The target is a Fido domain-containing protein.

Target sequence: MSTDREIVWLTSDLVQAFHAQQLKLFGGPPGIRDEGALESALGRPVNRVAYAEEAEVDLAELAAAYAFGIAKNHPFIDGNKRAALLALVTFLGLNDLDFLADEAEAVVMIRSLAAGEIDESGLTRWIRDNWPA

Starting nanobody, numbered sequentially along the chain: EVQLVESGGGLVQPGGSLRLSCAASGSFKDFDILAWYRQAPGKGRELVAGIFFGGDTVYADSVKGRFTISRDNAKNTLYLQMNSLRPEDTAVYYCAFLRPPSLDVPGRTYWGQGTLVTVSS

Here is the predicted structure of the unmutated complex.
Amino acid sequence: MSTDREIVWLTSDLVQAFHAQQLKLFGGPPGIRDEGALESALGRPVNRVAYAEEAEVDLAELAAAYAFGIAKNHPFIDGNKRAALLALVTFLGLNDLDFLADEAEAVVMIRSLAAGEIDESGLTRWIRDNWPA
Amino acid sequence: EVQLVESGGGLVQPGGSLRLSCAASGSFKDFDILAWYRQAPGKGRELVAGIFFGGDTVYADSVKGRFTISRDNAKNTLYLQMNSLRPEDTAVYYCAFLRPPSLDVPGRTYWGQGTLVTVSS
């Protein structure tokens, strides 16, 4: 109940920074393909809260919204799926939710989301299934 | 388990400077990013600055040019040098150590208890 009021949001600066780190580790061309696409993706969960009653805010839904927005909007030239995954797990961690998903499974889930094989609700359910009760 | 303890907060006049420290009970090597967040009364926590294991940094627009994040790996201590302080910098400052998940280790953020910085008249 009380922790939903104090959501720690991701910022564009942080998302760009950890995306750049991912490219250093795994390779790929750097840069933002579409800044508006990044702003839109990062606004998605904020807008979700703005249109909902405060008592109905679900952190798993917000994490999934981050991942969906980045995976579908393709704001970066490369590494969008990795950025989507990191946005999801970083958001949950910043909000004191220990996310225990297997990394390989998480990669598969993000690939499936990007391919349209699962929807945002499906990702949300998967996140709920993989954190402590 | 990592414990984080912030220090260096206090009351300072506008235009003044403070240096915050965050002492960690363990090694920094397990973390992708070490960061400072702040929370003003009635507002959410916001990123101030972060430093990655490799040394790259990130800053909020509101503090660029005034604040500098740094670390001392030998002392397991993260620092925030805050110059040209303004009343809107008044907040509780938290250090945060972020570890992304890996195959056998869950992702986790460790938070300190916070240190108060007041920039007043």

Every structure and binding outcome here is a computed prediction, and none comes from an experiment.

Round 1 makes two replacements in the starting nanobody, F53L and T109V, and the pair is predicted to be harmful. Binder position 53 has no lasting contact with either side chain. In CDR3, Thr109 rests against the target's Gly93 and Leu94 and hydrogen-bonds to the Gly93 backbone. Valine has a similar shape and keeps the packing, but it has no hydroxyl, so the lost hydrogen bond is the likely cost. The starting design remains the parent.

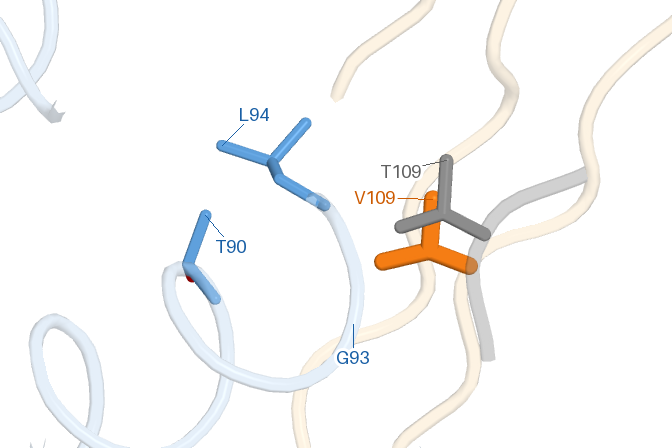
T109V beside target Thr90, Gly93 and Leu94, with the old side chain in gray, the new one in orange and target residues in blue. Each close-up shows one of several predicted models, with close polar atoms joined by dashes; the text counts only contacts that most of the models share.

Round 2 combines F52Y with G107P, and the variant is predicted to bind far more weakly. The parent's CDR2 Phe52 covers target Ala17, Phe18 and Gln21, while its CDR3 Gly107 makes a main-chain hydrogen bond with target Phe99. The variant cannot be placed reliably, so any explanation is an inference. Tyrosine may bury a hydroxyl, and proline restricts the backbone and has no amide hydrogen to donate.

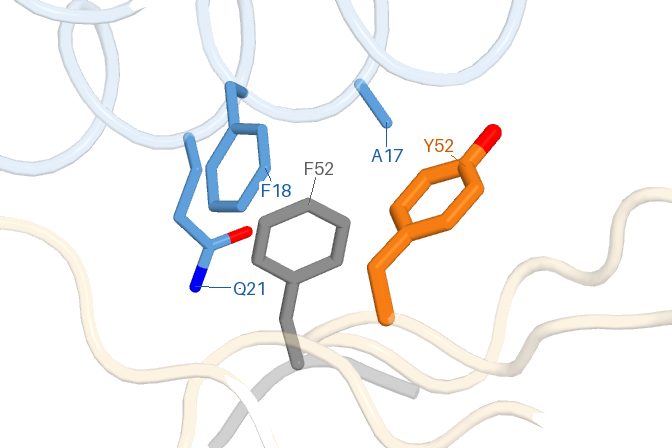
F52Y with target Ala17, Phe18 and Gln21.

In round 3, D56W alone is predicted to be very harmful. Asp56, in the binder's CDR2, hydrogen-bonds to target Gln21 and forms a salt bridge with target Lys24. With tryptophan there, no dependable complex emerges. Losing the charge, adding a large ring, or both could be responsible.

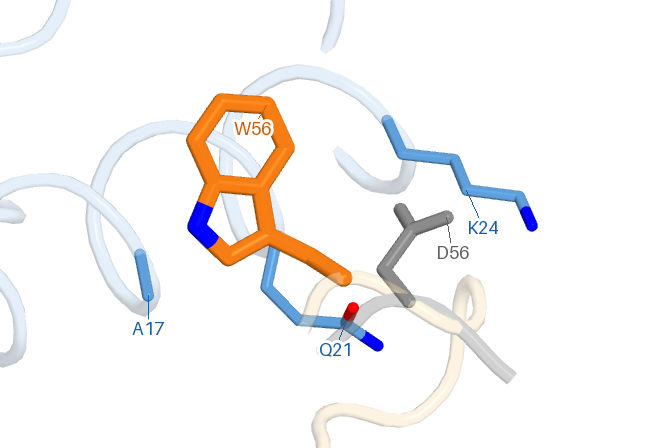
D56W near target Ala17, Gln21 and Lys24.

Round 4 tries D56E and V58D, giving much weaker predicted binding. Glutamate keeps the charge that suits target Lys24, though with a longer reach. The parent's Val58 lies against target Asp13 and Ala17, so aspartate would put one acid beside another. That repulsion is a plausible cause, but the variant's placement is uncertain and the two replacements are not separated.

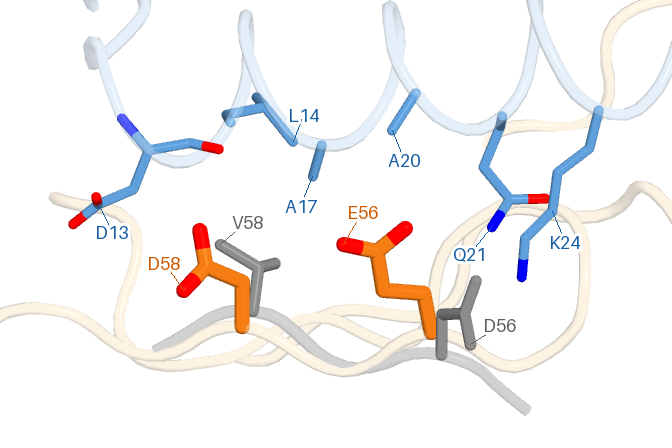
V58D and D56E overlaid on the parent's pose, near target Asp13, Ala17, Gln21 and Lys24.

F52E and Y59R come together in round 5 and are predicted to be strongly harmful. The binder's Tyr59 only grazes target Asp13, whereas its Phe52 sits on a largely nonpolar patch around target Ala17 and Phe18. A carboxylate would probably fare poorly there, since it gives up water without replacing the ring's packing. There is no trustworthy model of the new contacts.

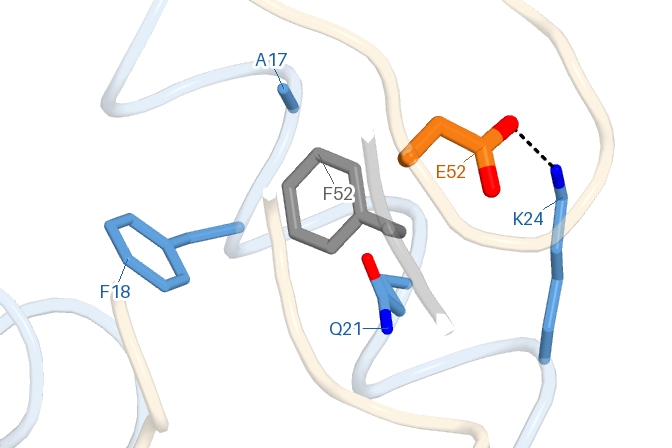
F52E among target Ala17, Phe18, Gln21 and Lys24.

With F52I and G107D, the round 6 variant is predicted to bind much more weakly than the parent. It settles into no clear binding mode. Isoleucine is hydrophobic but may not reproduce the flat ring against target Phe18. Aspartate adds a charged side chain where the binder's backbone approaches target Phe99, which could disturb that hydrogen bond.

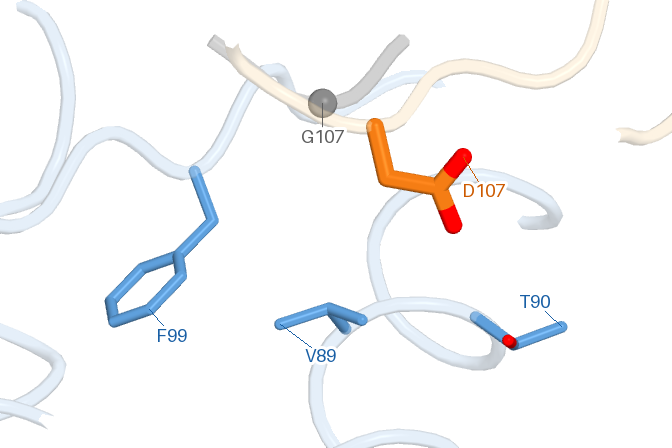
G107D alongside target Val89, Thr90 and Phe99.

Round 7 pairs Y59R with R108Y, and the prediction is very harmful. In CDR3, the parent's Arg108 leans on target Asp98 and forms a salt bridge that tyrosine cannot make. It is tempting to blame that loss, but the new contacts are unresolved, and Y59R also appears in round 5 and cannot be cleared.

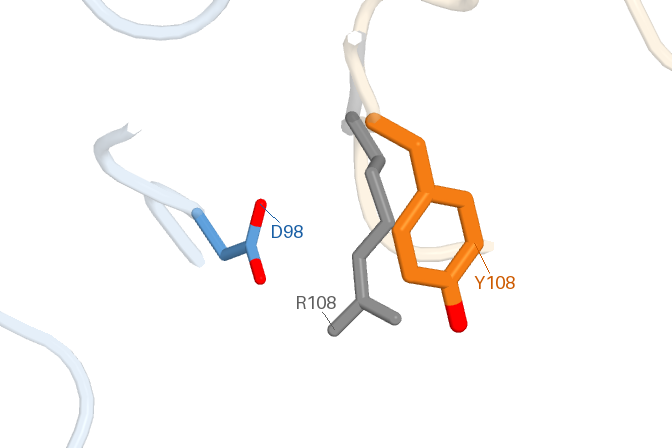
R108Y next to target Asp98.

Round 8 makes the single replacement T109Y, which is predicted to weaken binding greatly. The binder's small threonine fits close against target Gly93 and Leu94, and no convincing arrangement is found with tyrosine. Although tyrosine also has a hydroxyl, it carries it at the far end of a ring, probably too far out for the same bond and with too much bulk.

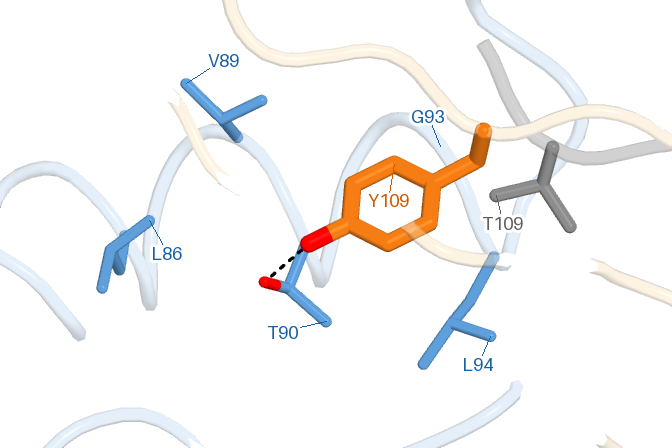
T109Y with target Leu86, Val89, Thr90, Gly93 and Leu94.

In round 9, D56L plus S102F is predicted to be severely harmful. Leucine cannot keep the polar links from binder Asp56 to target Gln21 and Lys24. In CDR3, Ser102 merely brushes target Glu103, and phenylalanine would bring a large nonpolar group near that acid. The variant has no reliable pose, but the result agrees with round 3 in suggesting that the aspartate matters.

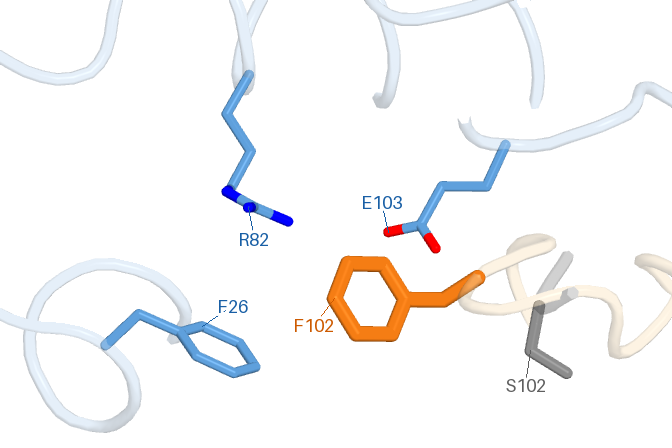
S102F near target Phe26, Arg82 and Glu103.

Round 10 introduces I33L and R108Q, and this design is predicted to bind more tightly. In CDR1, Ile33 hardly reaches target Leu14, while leucine, branching farther from the backbone, settles against target Phe18. The binder's Gln108 gives up the salt bridge and keeps only a light touch on target Asp98. The new hydrophobic contact may outweigh that loss, though neither replacement is tested alone. Both carry forward into the new parent.

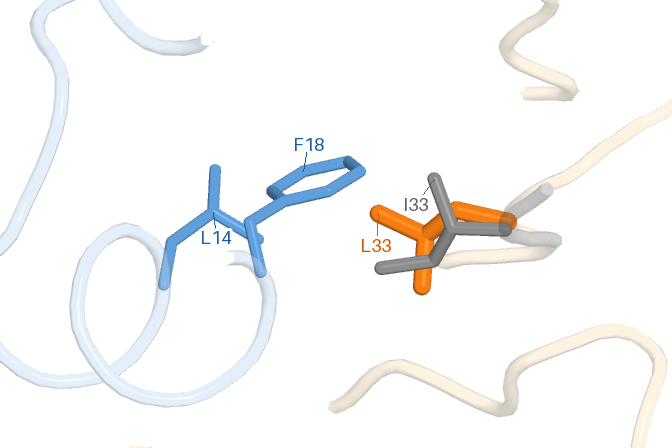
I33L beside target Leu14 and Phe18.

V58R, in round 11, is predicted to be very harmful. The parent's valine touches target Asp13 and Ala17, so arginine might seem a good partner for the acid, yet it yields no credible complex. Taken with round 4, this suggests that a compact, uncharged side chain suits the spot better than either charge.

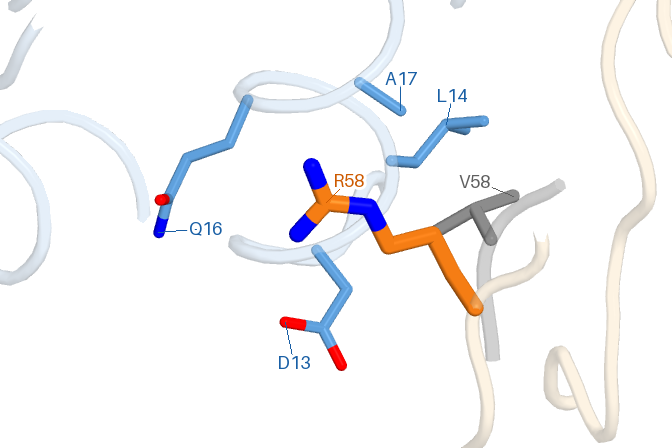
V58R with target Asp13, Leu14, Gln16 and Ala17.

Round 12 tests V105L, which is predicted to be harmless, with binding about unchanged. Neither valine nor leucine at this CDR3 position makes a persistent target contact, so the extra carbon presumably has nothing to engage. The replacement is not kept.

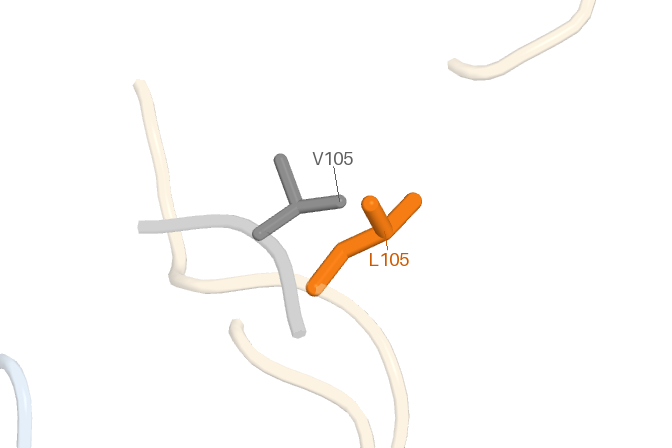
V105L, with no target residue near enough to draw.

Round 13 brings L33M and F52R, and predicted binding is far weaker. The parent's Leu33 and Phe52 both touch target Phe18, so this alters two contacts with one ring, and the resulting pose is uncertain. Methionine is at least nonpolar, making the charged arginine the likelier culprit.

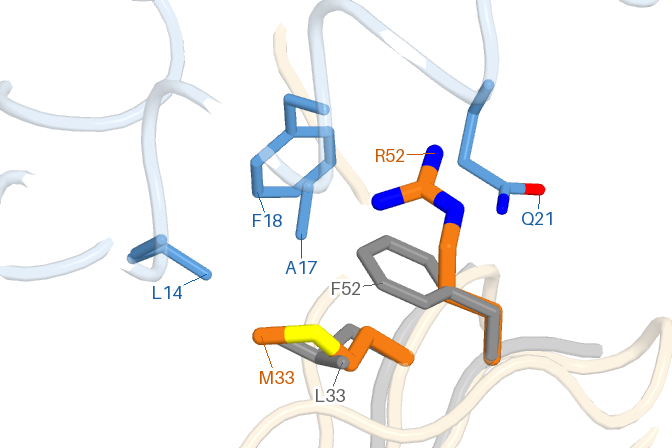
F52R and L33M superimposed on the parent's pose, with target Leu14, Ala17, Phe18 and Gln21.

In round 14, P101L is predicted to be very helpful. The binder's Pro101 contacts target Val89, whereas leucine reaches target Phe18 and Leu86. Other parts of CDR3 gain too: Leu103 meets target Val89, Pro106 meets target Asp98, and Thr109 adds a main-chain hydrogen bond with target Gly93. Leucine probably fills the hydrophobic surface better, and removing proline may let the loop seat more closely. This variant becomes the parent.

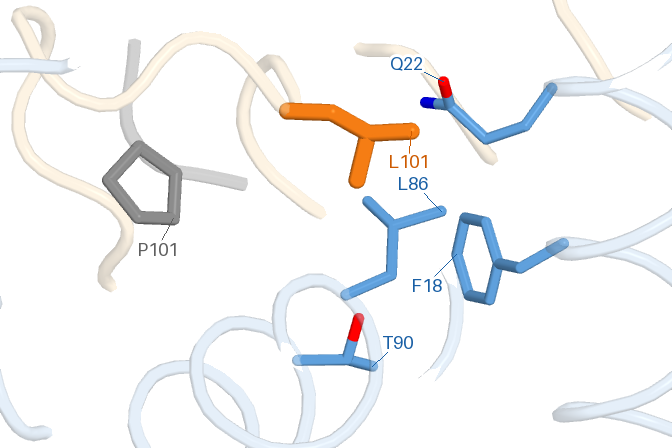
P101L with the earlier binder overlaid on the new pose, beside target Phe18, Gln22, Leu86 and Thr90.

Round 15 combines G54D and Q108R, for tighter predicted binding. In CDR2, Gly54 has no stable contact, but aspartate forms a salt bridge with target Lys24 and takes over the hydrogen bond to target Gln21 from binder Asp56. The binder's restored Arg108 keeps glutamine's contacts with target Asp96 and Asp98, including a backbone hydrogen bond, and regains the salt bridge to the latter. Either charge pair, or both, could explain the gain. Both replacements join the parent.

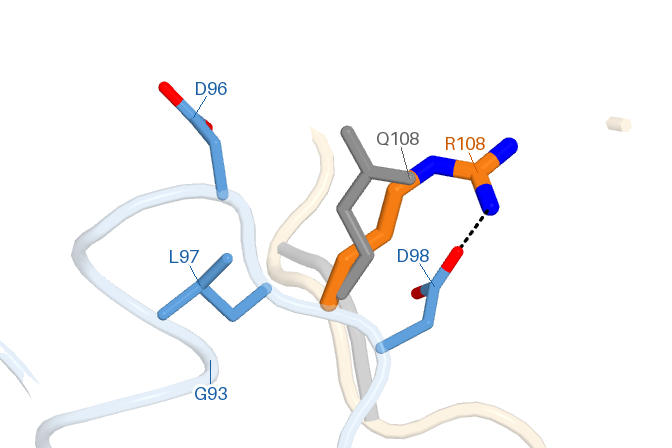
Q108R near target Gly93, Asp96, Leu97 and Asp98.

L33Y and L98W, in round 16, are predicted to be harmful. Binder Tyr33 keeps target Phe18 and adds Leu14, while CDR3 Trp98 keeps target Phe18 but trades Leu94 for Thr90. Binder Asp56 recovers its bond to target Gln21. However, framework Tyr37 loses target Leu94, and binder Pro100 loses target Leu86 and Val89. The larger rings seem to displace their neighbors, and the parent stands.

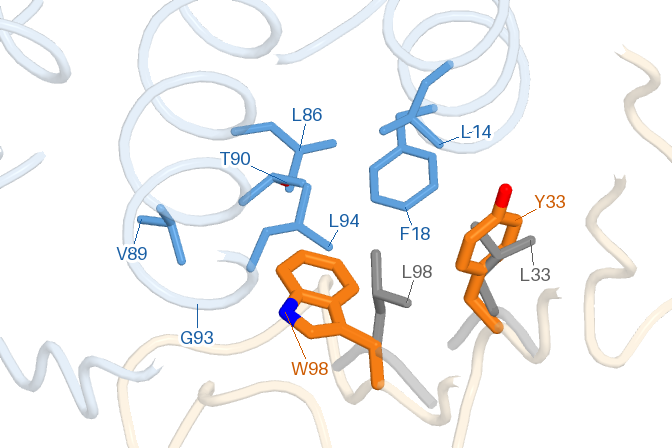
L98W and L33Y amid target Leu14, Phe18, Leu86, Val89, Thr90 and Leu94.

Round 17 tries L98M with T109M, and the variant is predicted to bind more weakly. Binder Met98 retains target Phe18 and Leu94 and adds Thr90. Binder Met109 still touches target Leu94 but loses both hydrogen bonds to Gly93, and binder Pro100 comes away from target Phe18, Leu86 and Val89. New links from binder Asp56 to target Gln21 and binder Leu101 to target Val89 apparently do not compensate. As in round 1, removing the threonine is a reasonable suspect.

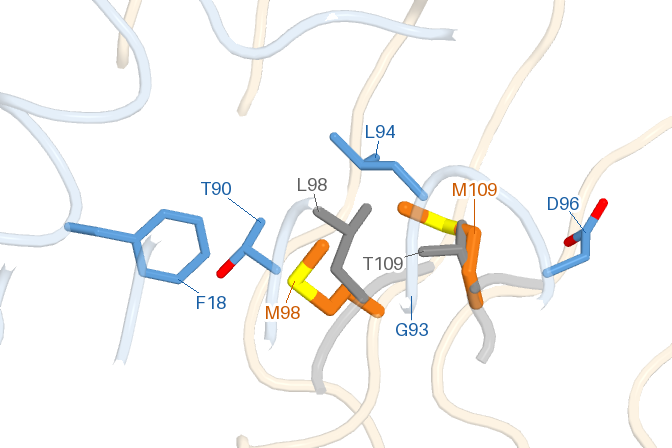
T109M and L98M with target Phe18, Thr90, Gly93, Leu94 and Asp96.

In round 18, P100F is predicted to be harmless, leaving binding much the same. The binder's Pro100 touches target Phe18, Leu86, Val89 and Thr90, of which phenylalanine keeps only Phe18 and Thr90. Binder Leu33, Leu98 and Leu101 all lose target Phe18, while binder Asp56 regains its bond to target Gln21. The contacts do not explain why this costs so little. The parent is retained.

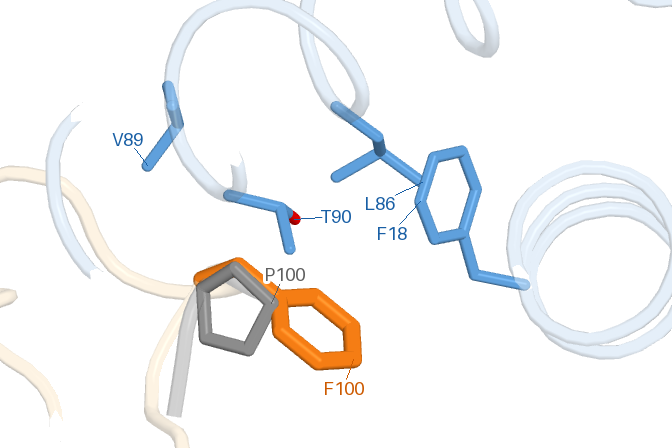
P100F beside target Phe18, Leu86, Val89 and Thr90.

The best design overall comes from round 15. It differs from the start by I33L, G54D and P101L, and it is predicted to bind far more tightly, with a confidently modelled interface.

Its sequence: EVQLVESGGGLVQPGGSLRLSCAASGSFKDFDLLAWYRQAPGKGRELVAGIFFDGDTVYADSVKGRFTISRDNAKNTLYLQMNSLRPEDTAVYYCAFLRPLSLDVPGRTYWGQGTLVTVSS

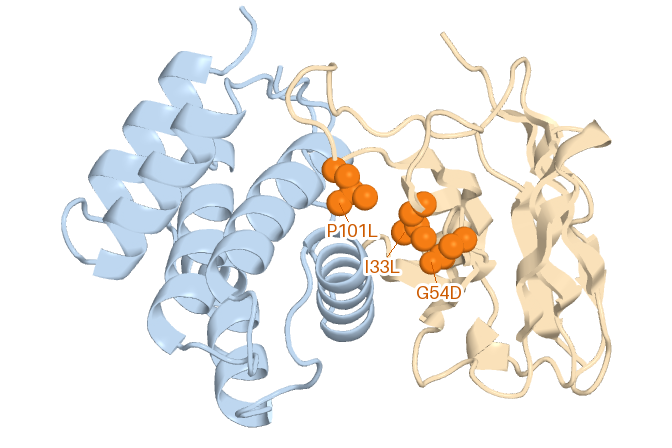
The whole final complex, with the target in pale blue, the binder in pale orange and side chains that differ from the start as orange spheres.

Against this target, the predictions favor a binder that covers the helical surface formed by target Phe18, Leu86, Val89 and Leu94 with medium-sized hydrophobic side chains. Leucines at binder positions 33, 98, 101 and 103 do that job alongside Pro100, with the clearest evidence for Leu101. Phenylalanine at binder position 52 and glycine at 107 also look worth keeping, although neither is ever replaced alone.

Around that core, the favored binder has threonine at 109 to bond with the target's Gly93 backbone, aspartates at 54 and 56 facing target Gln21 and Lys24, and a compact valine at 58. Arginine at binder position 108 complements target Asp98, though its salt bridge appears dispensable. The predictions argue against charges at binder positions 52 and 58, hydrophobic residues at 56 and 109, and large rings at 33 and 98 together. Leucine at binder position 105 and phenylalanine at 100 are tolerated but bring no predicted gain.